# Nanobody variants against a HicA family toxin

An arginine projecting from a strand, next to a pair of isoleucines, marked the site studied on this target, a bacterial addiction module toxin of the HicA family. The binder was a nanobody. Every structure described here was modelled, and every effect on binding was computed from those models rather than measured.

Target sequence: MTFWYHIGIINFMPRKIRQLIKDLEKAGFINRGGKGSHRNLIHPKGIAITISGKLGDDAKQYQEKEVQLKIKRSKK

Starting nanobody: QLQLQESGPGLVKPSETLSLTCTVSGGSVSNRDYVWSWIRQPPGKGLEWIGHIYHSGRANYNPSLENRVTISVDTSKNQFSLKLSSVTAADTAVYYCARLDLRDGSPKPFDYRGQGTLVTVSS

Folding the sequences together gives this model.
């Protein structure tokens, strides 16, 4: 067991872009598609987010944070 | 030209089913470019997404409500509807129907919303 990677496995394993999209859709965001590797999603409350990257790519930390914030805002 | 109008009973007894219909004019519920949504606003609270339905009849629901909610479409009447079962006072809200444009290539996506209808859950 590598001590550093075990911590990452518990809480810091990057999620795939497809999982971020799934989380957004479950929160009510509608995937409107996009051009190239980006996707535009909008919530019926008017909240919007763009997610870049292939569905199989690891999400970057800033993408994870933005998704969390937008989902939290959609529930307020 | 597009208009959405909510209709249904304004008063529902606890434990019964809330039933609303959204009538669409100036457009078609079967148009694959759009998603048809229900949202609500309880008194003194923010907007809450209930669910939406695609032209195909596939629906997605807010996980907090999914056990009690059904959204359906009636293409012959150009309507889509909401049924929310086992209501309590917490379900008192203004209910809105809305349309969302799936076409991301549009430079100005738009969001159409009905005027809203108050539904009170009370004995």
């Amino acid at each position: 067991m590598t001590f550093w990677y075990h911590i990452g496995i518990i809480n810091f394993m990057p999620r795939k872009i497809r999982q971020l999209i799934k989380d957004l859709e479950k929160a009510g965001f509608i995937n409107r598609g996009g051009k190239g590797s980006h996707r535009n999603l909008i919530h019926p409350k008017g909240i919007a987010i763009t997610i870049s990257g292939k569905l199989g790519d690891d999400a970057k930390q800033y993408q994870e944070k933005e998704v969390q914030l937008k989902i939290k805002r959609s529930k307020k | 030209q597009l208009q959405l109008q909510e209709s249904g009973p304004g008063l529902v007894k606890p434990s019964e089913t809330l039933s609303l219909t959204c009538t669409v004019s100036g457009g078609s519920v079967s148009n694959r470019d759009y998603v048809w949504s229900w949202i609500r606003q309880p008194p003194g609270k923010g907007l809450e997404w209930i669910g939406h339905i695609y032209h195909s009849g596939r629906a997605n629901y807010n996980p907090s409500l999914e056990n009690r909610v059904t959204i359906s479409v009636d293409t012959s009447k150009n309507q889509f509807s909401l049924k929310l079962s086992s209501v309590t006072a917490a379900d008192t809200a203004v209910y809105y129907c809305a349309r969302l444009d799936l076409r991301d290539g549009s430079p100005k996506p738009f969001d159409y919303r009905g005027q809203g209808t108050l539904v009170t859950v009370s004995s």

Residues are numbered sequentially along each chain, without an antibody numbering scheme. In the starting model, the nanobody's Val35, His52 and Leu100 gathered around target Ile30. CDR3 met the arginine, target Arg32, through backbone hydrogen bonds involving Asp101 and Arg103 and through packing by Pro109. From the framework, Trp49 lay against target Ala27, Gly28, His43 and Pro44. Each variant was made from the incumbent, the best design up to that point, and compared with it.

## CDR2 and CDR3 along the Ile30 to Arg32 strand

Variant 1 had methionine in place of His52 in CDR2 and serine in place of Asp104 in CDR3, and predicted binding was reduced. His52 had rested on target Ile30, while Asp104 had formed a hydrogen bond with target Asn40. The variant could not be placed reliably on the target, and the effects of the two changes could not be separated. The starting design remained the incumbent.

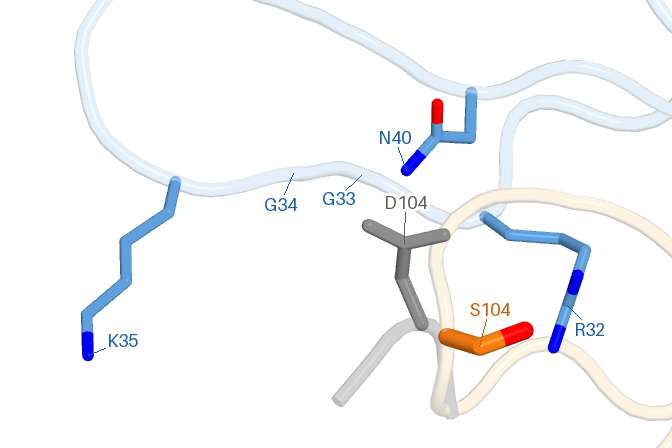
Serine (orange) in place of Asp104 (gray), overlaid on the earlier pose, with target Arg32, Gly33, Gly34, Lys35 and Asn40 in blue. Dashes in these pictures mark polar contacts in a single prediction; the text counts only contacts that most of the models share.

With isoleucine in place of Leu102 in CDR3, variant 2 was predicted to bind worse and was dropped. Leu102 had only grazed target Ile30, Asn31 and Arg32, and the variant gave no dependable pose, so the contacts did not explain the loss. Isoleucine branches closer to the backbone, which may have disturbed the shape of the loop.

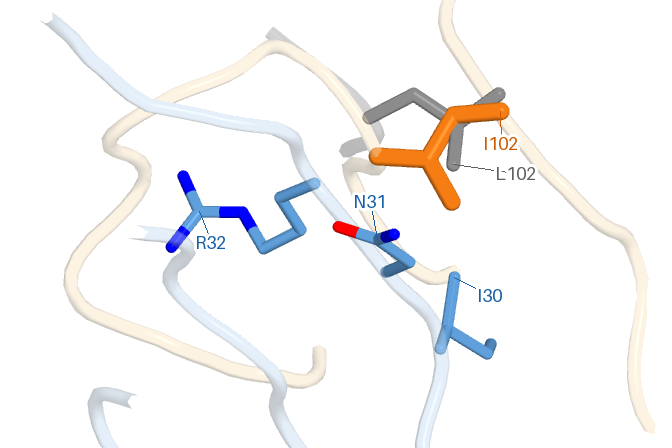
Isoleucine in place of Leu102, overlaid on the earlier pose beside target Ile30, Asn31 and Arg32.

Variant 3 put leucine in place of Asp104, and predicted binding was improved. The aspartate's hydrogen bond to target Asn40 gave way to packing against target Arg32, Gly33, Gly34 and Asn40. The gain may have come from this broader contact, or from removing a carboxylate that was costly to draw out of water. This variant became the incumbent.

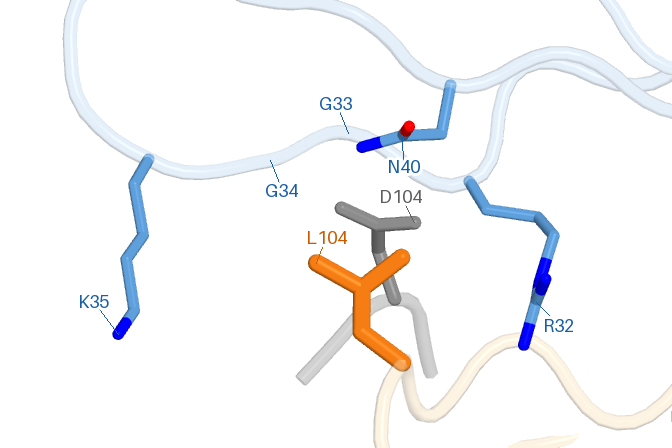
Leucine in place of Asp104, with target Arg32, Gly33, Gly34, Lys35 and Asn40.

Tryptophan in place of Leu100 and asparagine in place of Leu104, combined in variant 4, were expected to reduce affinity sharply. Leu100 had nestled against target Ile30 and Ile42, and Leu104 had covered the neighbouring patch around target Arg32. No trustworthy pose emerged. The indole ring may have been too large for the space by the isoleucines, although neither change was tested alone here. The incumbent stood.

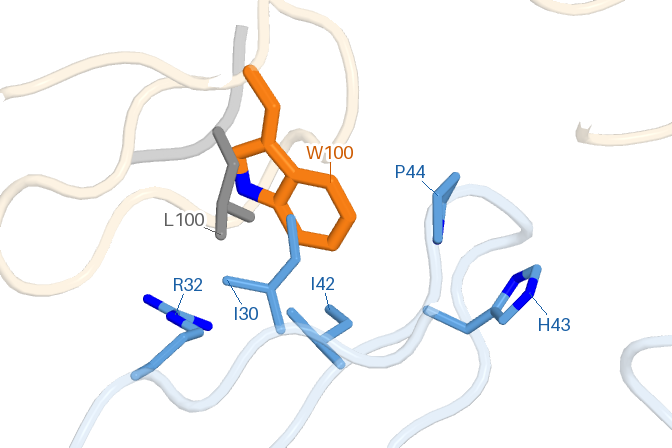
Tryptophan in place of Leu100, with target Ile30, Arg32, Ile42, His43 and Pro44.

Variant 5 carried lysine in place of Gly105 and glutamate in place of Lys108, both in CDR3, and was predicted to bind better. Neither old residue had kept a steady contact, whereas Lys105 lay against target Asn40 and Glu108 brushed target Arg32.

Other contacts shifted too. Leu100 gained packing on target Arg32, and Leu104 and Ser106 gained backbone hydrogen bonds to it. Arg103 lost its bond to that arginine, and Leu104 stopped packing against it and target Gly33. Reversing a positive charge near an arginine plausibly helped, but the credit belonged to the pair, and both changes were carried forward.

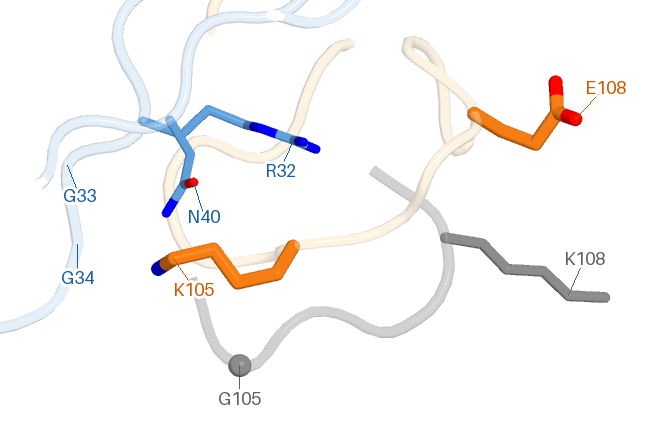
Lysine in place of Gly105 and glutamate in place of Lys108, with the old binder overlaid on the new pose near target Arg32, Gly33, Gly34 and Asn40.

## The nonpolar surface from Ile30 to Pro44

In variant 6, methionine in place of His52 and tryptophan in place of Leu100 greatly reduced predicted binding. His52 had sat against target Gly28 and Ile30, and Leu100 against target Ile30 and Arg32. The modelling found no convincing arrangement for the variant. Reshaping two neighbours of the same isoleucine probably spoiled a close fit, and neither change was kept.

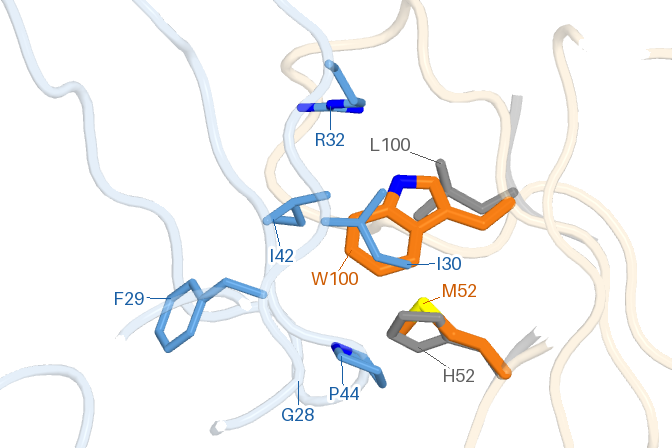
Tryptophan in place of Leu100 and methionine in place of His52, overlaid on the earlier pose around target Gly28, Ile30, Arg32 and Ile42.

Variant 7, with glutamate in place of Leu104 and methionine in place of Pro109, was predicted to bind far worse and was set aside. In the incumbent, Leu104 made a backbone hydrogen bond to target Arg32, and Pro109 fitted against target Ile42, Pro44 and Gly46. The new pose was too uncertain to read. Losing proline's rigid ring could have loosened CDR3, and returning a negative charge to position 104 could also have been costly.

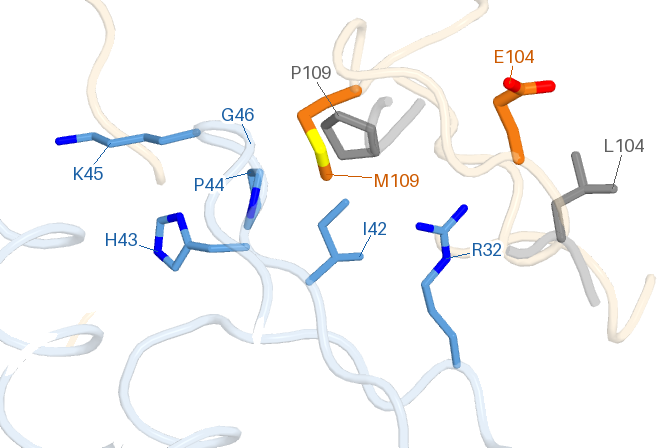
Methionine in place of Pro109 and glutamate in place of Leu104, with target Arg32 and Ile42 through Gly46.

Isoleucine in place of Leu100 and asparagine in place of Pro109 made variant 8, whose predicted binding was much reduced. Leu100 had contacted target Ile30 and Arg32, and Pro109 the surface around target Pro44, but no reliable pose showed what replaced those contacts. Either the altered branching at 100 or a flexible, polar residue at 109 may have suited this largely nonpolar surface poorly. Variant 5 remained the incumbent.

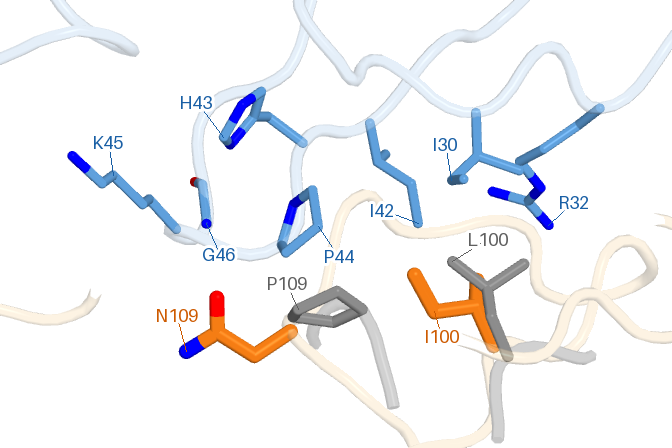
Asparagine in place of Pro109 and isoleucine in place of Leu100, near target Ile30, Arg32, Ile42, Pro44 and Gly46.

## CDR2 by the helix and CDR3 by Arg32

Variant 9 combined tyrosine in place of Arg58 in CDR2 with asparagine in place of Leu104, and was expected to enhance affinity. Arg58 had made only glancing contact with Glu25 on the target's helix, and Tyr58 made no steady contact. Asn104 retained the backbone hydrogen bond to target Arg32, while framework Leu47 gained one to target Lys45. Since Leu104 had already lost packing contacts, a polar residue may have suited that position better, though a contribution from the tyrosine could not be excluded. Both changes entered the incumbent.

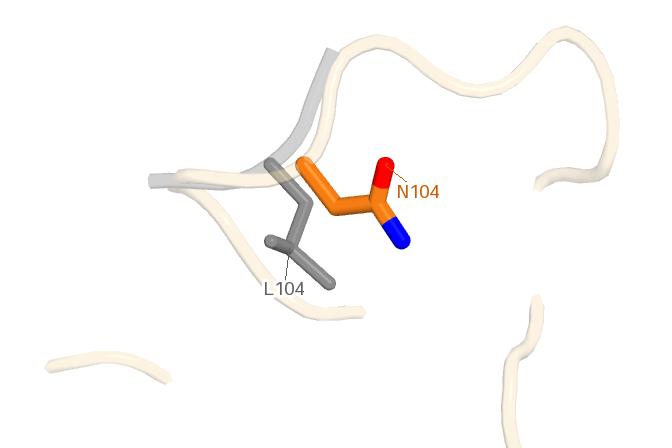
Asparagine in place of Leu104, with no target residue near enough to be drawn.

With histidine in place of Asn60 in CDR2 and glutamate in place of Ser106 in CDR3, variant 10 was predicted to bind much worse. Asn60 had formed a hydrogen bond to the backbone of target Glu25, and Ser106 a backbone hydrogen bond to target Arg32. The variant had no credible pose and was discarded. Larger side chains may have upset the geometry of either bond.

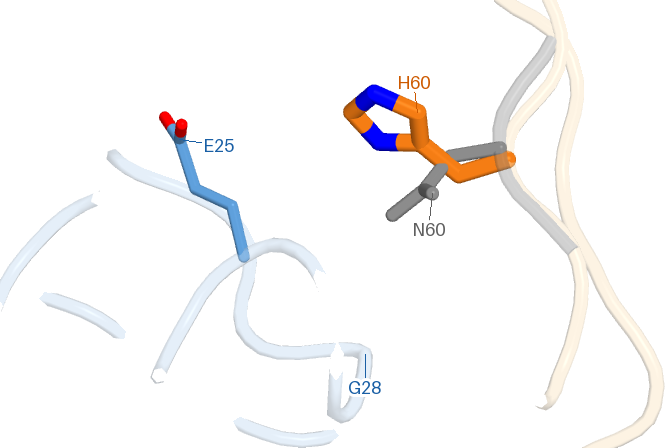
Histidine in place of Asn60, with target Glu25 and Gly28.

Variant 11 had aspartate in place of Glu108, and predicted binding was strongly reduced. Glu108 had lightly touched target Arg32, whereas Asp108 had no lasting contact. Pro109 exchanged packing on target Pro44 for target Ile42, and Leu47 and Leu102 gained packing on target Lys45 and Arg32, respectively. Because the charge was the same, shorter reach or an altered loop shape was the likely cause, though the modest contact shifts did not fully explain so large a loss. Glutamate was retained.

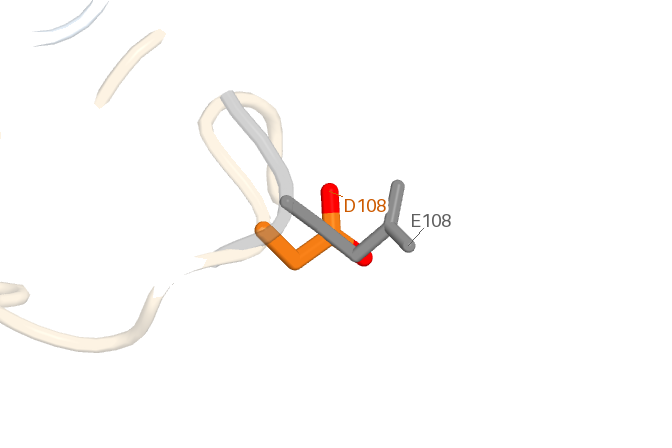
Aspartate in place of Glu108, with no target residue within drawing range.

Glycine in place of Asn60, the only change in variant 12, was expected to reduce affinity substantially. The hydrogen bond to the backbone of target Glu25 disappeared, as did the backbone bond between Leu47 and target Lys45. This suggested that the asparagine's amide helped anchor CDR2 to the helix, although glycine may also have made the binder's backbone more mobile. Asn60 stayed.

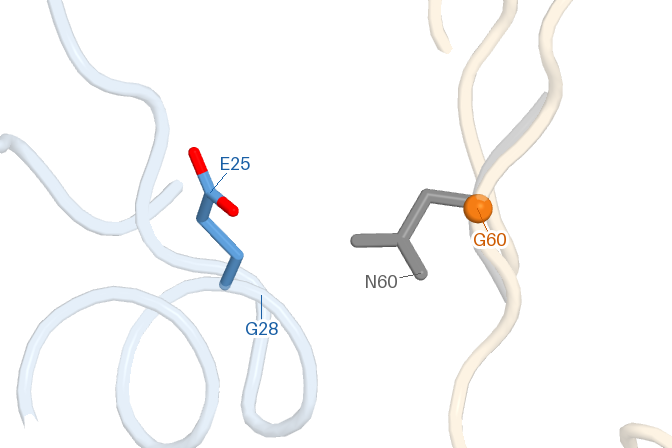
Glycine in place of Asn60, with target Glu25 and Gly28.

Variant 13 put serine in place of Asn104 and was predicted to bind better. The backbone hydrogen bond to target Arg32 persisted, and the one between Leu47 and target Lys45 was lost, so the contacts offered no clear reason for the gain. A small polar side chain may simply have fitted this loop more easily. The variant became the incumbent. Serine had also appeared here in variant 1, but alongside Met52 and in a different CDR3 setting, which showed how little a paired result could say about one change.

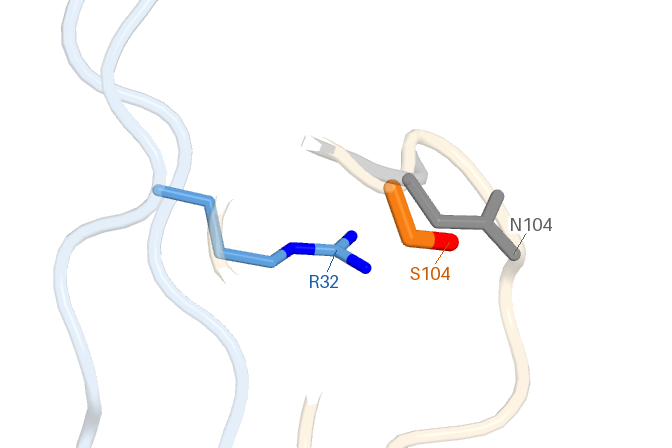
Serine in place of Asn104, with target Arg32.

## Around Arg32, Asn40 and the Pro44 loop

For variant 14, with arginine in place of Ser104 and phenylalanine in place of Pro109, predicted binding was greatly reduced. Ser104 had held a backbone hydrogen bond to target Arg32, and Pro109 had lain against target Pro44 and Gly46. The variant could not be positioned with confidence and was dropped. Repulsion between the arginines was one possible cause, and a bulky ring where the compact proline had been was another.

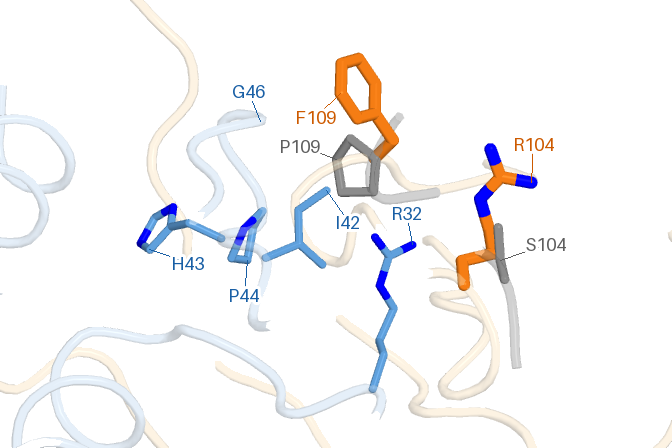
Phenylalanine in place of Pro109 and arginine in place of Ser104, overlaid on the earlier pose with target Arg32, Ile42, His43, Pro44 and Gly46.

Glutamine in place of Lys105 left the predicted binding of variant 15 essentially unchanged. By this stage the lysine only skimmed target Arg32, and the glutamine made similarly faint contact with target Arg32 and Asn40. A positive charge therefore seemed unnecessary at this position. The incumbent kept its lysine.

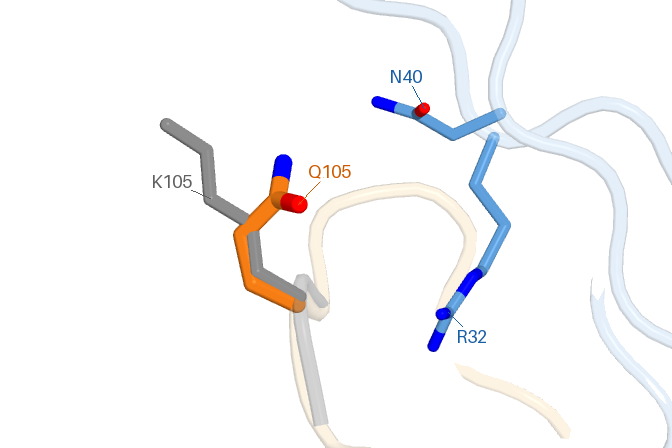
Glutamine in place of Lys105, with target Arg32 and Asn40.

Variant 16 carried asparagine in place of Tyr61 in CDR2 and valine in place of Phe110 in CDR3, and was predicted to bind far worse. Tyr61 had been in marginal contact with target Lys26, and Asn61 had no steady partner. Phe110 had pressed against target Pro44, which the smaller valine scarcely reached. Leu47 gained packing and a backbone hydrogen bond with target Lys45, and Trp49 gained packing on target His43, but these did not compensate. Aromatic rings stack well on proline, so losing Phe110 was a plausible cause, although Tyr61 may also have supported the nanobody's own structure. Neither change was adopted.

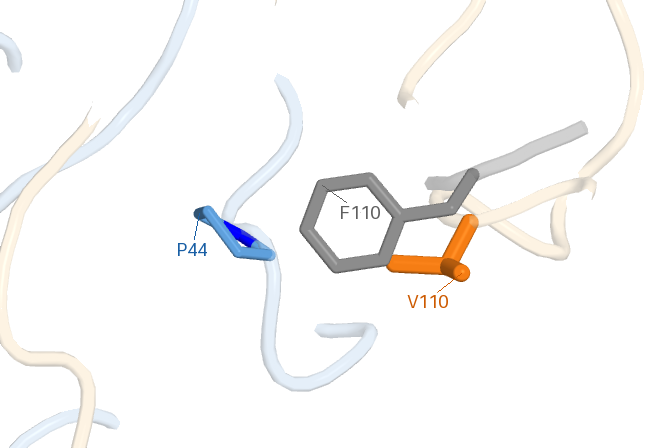
Valine in place of Phe110, with target Pro44.

## The whole interface

Variant 13 was the best design overall and was predicted to bind far better than the start. It had tyrosine in place of Arg58, serine in place of Asp104, lysine in place of Gly105 and glutamate in place of Lys108.

Final nanobody: QLQLQESGPGLVKPSETLSLTCTVSGGSVSNRDYVWSWIRQPPGKGLEWIGHIYHSGYANYNPSLENRVTISVDTSKNQFSLKLSSVTAADTAVYYCARLDLRSKSPEPFDYRGQGTLVTVSS

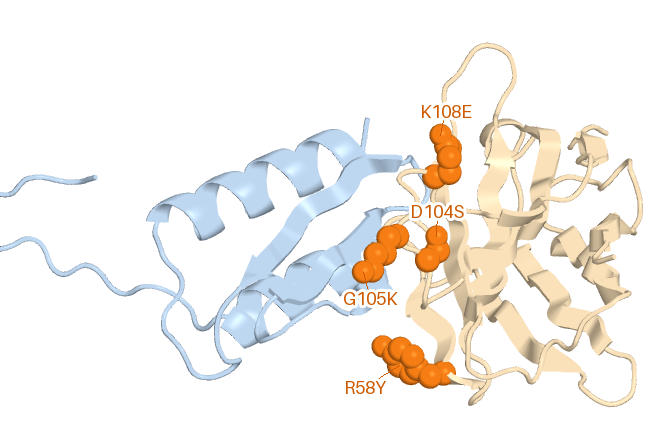
The final complex, with the target in pale blue, the binder in pale orange and the side chains that differ from the start as orange spheres.

The predictions favored a binder that fitted closely around target Ile30 and Pro44. Val35, His52 and Leu100 enclosed the isoleucine, while the aromatic Trp49 and Phe110 and the compact Pro109 met the proline. At the target's helix, the amide of Asn60 bonded to the backbone of Glu25, and target Lys26 was met by packing from Pro63 and a salt bridge from Glu66. Val35 and the framework residues were never varied, so their roles rested on modelled contacts alone.

Around target Arg32, the predictions favored backbone hydrogen bonds from CDR3, with small serines at 104 and 106 and a full-length glutamate nearby at 108. Position 105 accepted lysine or glutamine. The clearest changes to avoid, each tested alone, were glycine at 60, aspartate at 108 and, less severely, isoleucine at 102. Aspartate at 104 was also disfavored relative to leucine. Every variant that replaced His52, Tyr61, Leu100, Ser106, Pro109 or Phe110 was predicted to bind worse. Those changes always came in pairs, so their individual costs remained uncertain, but the predictions favored leaving these side chains in place.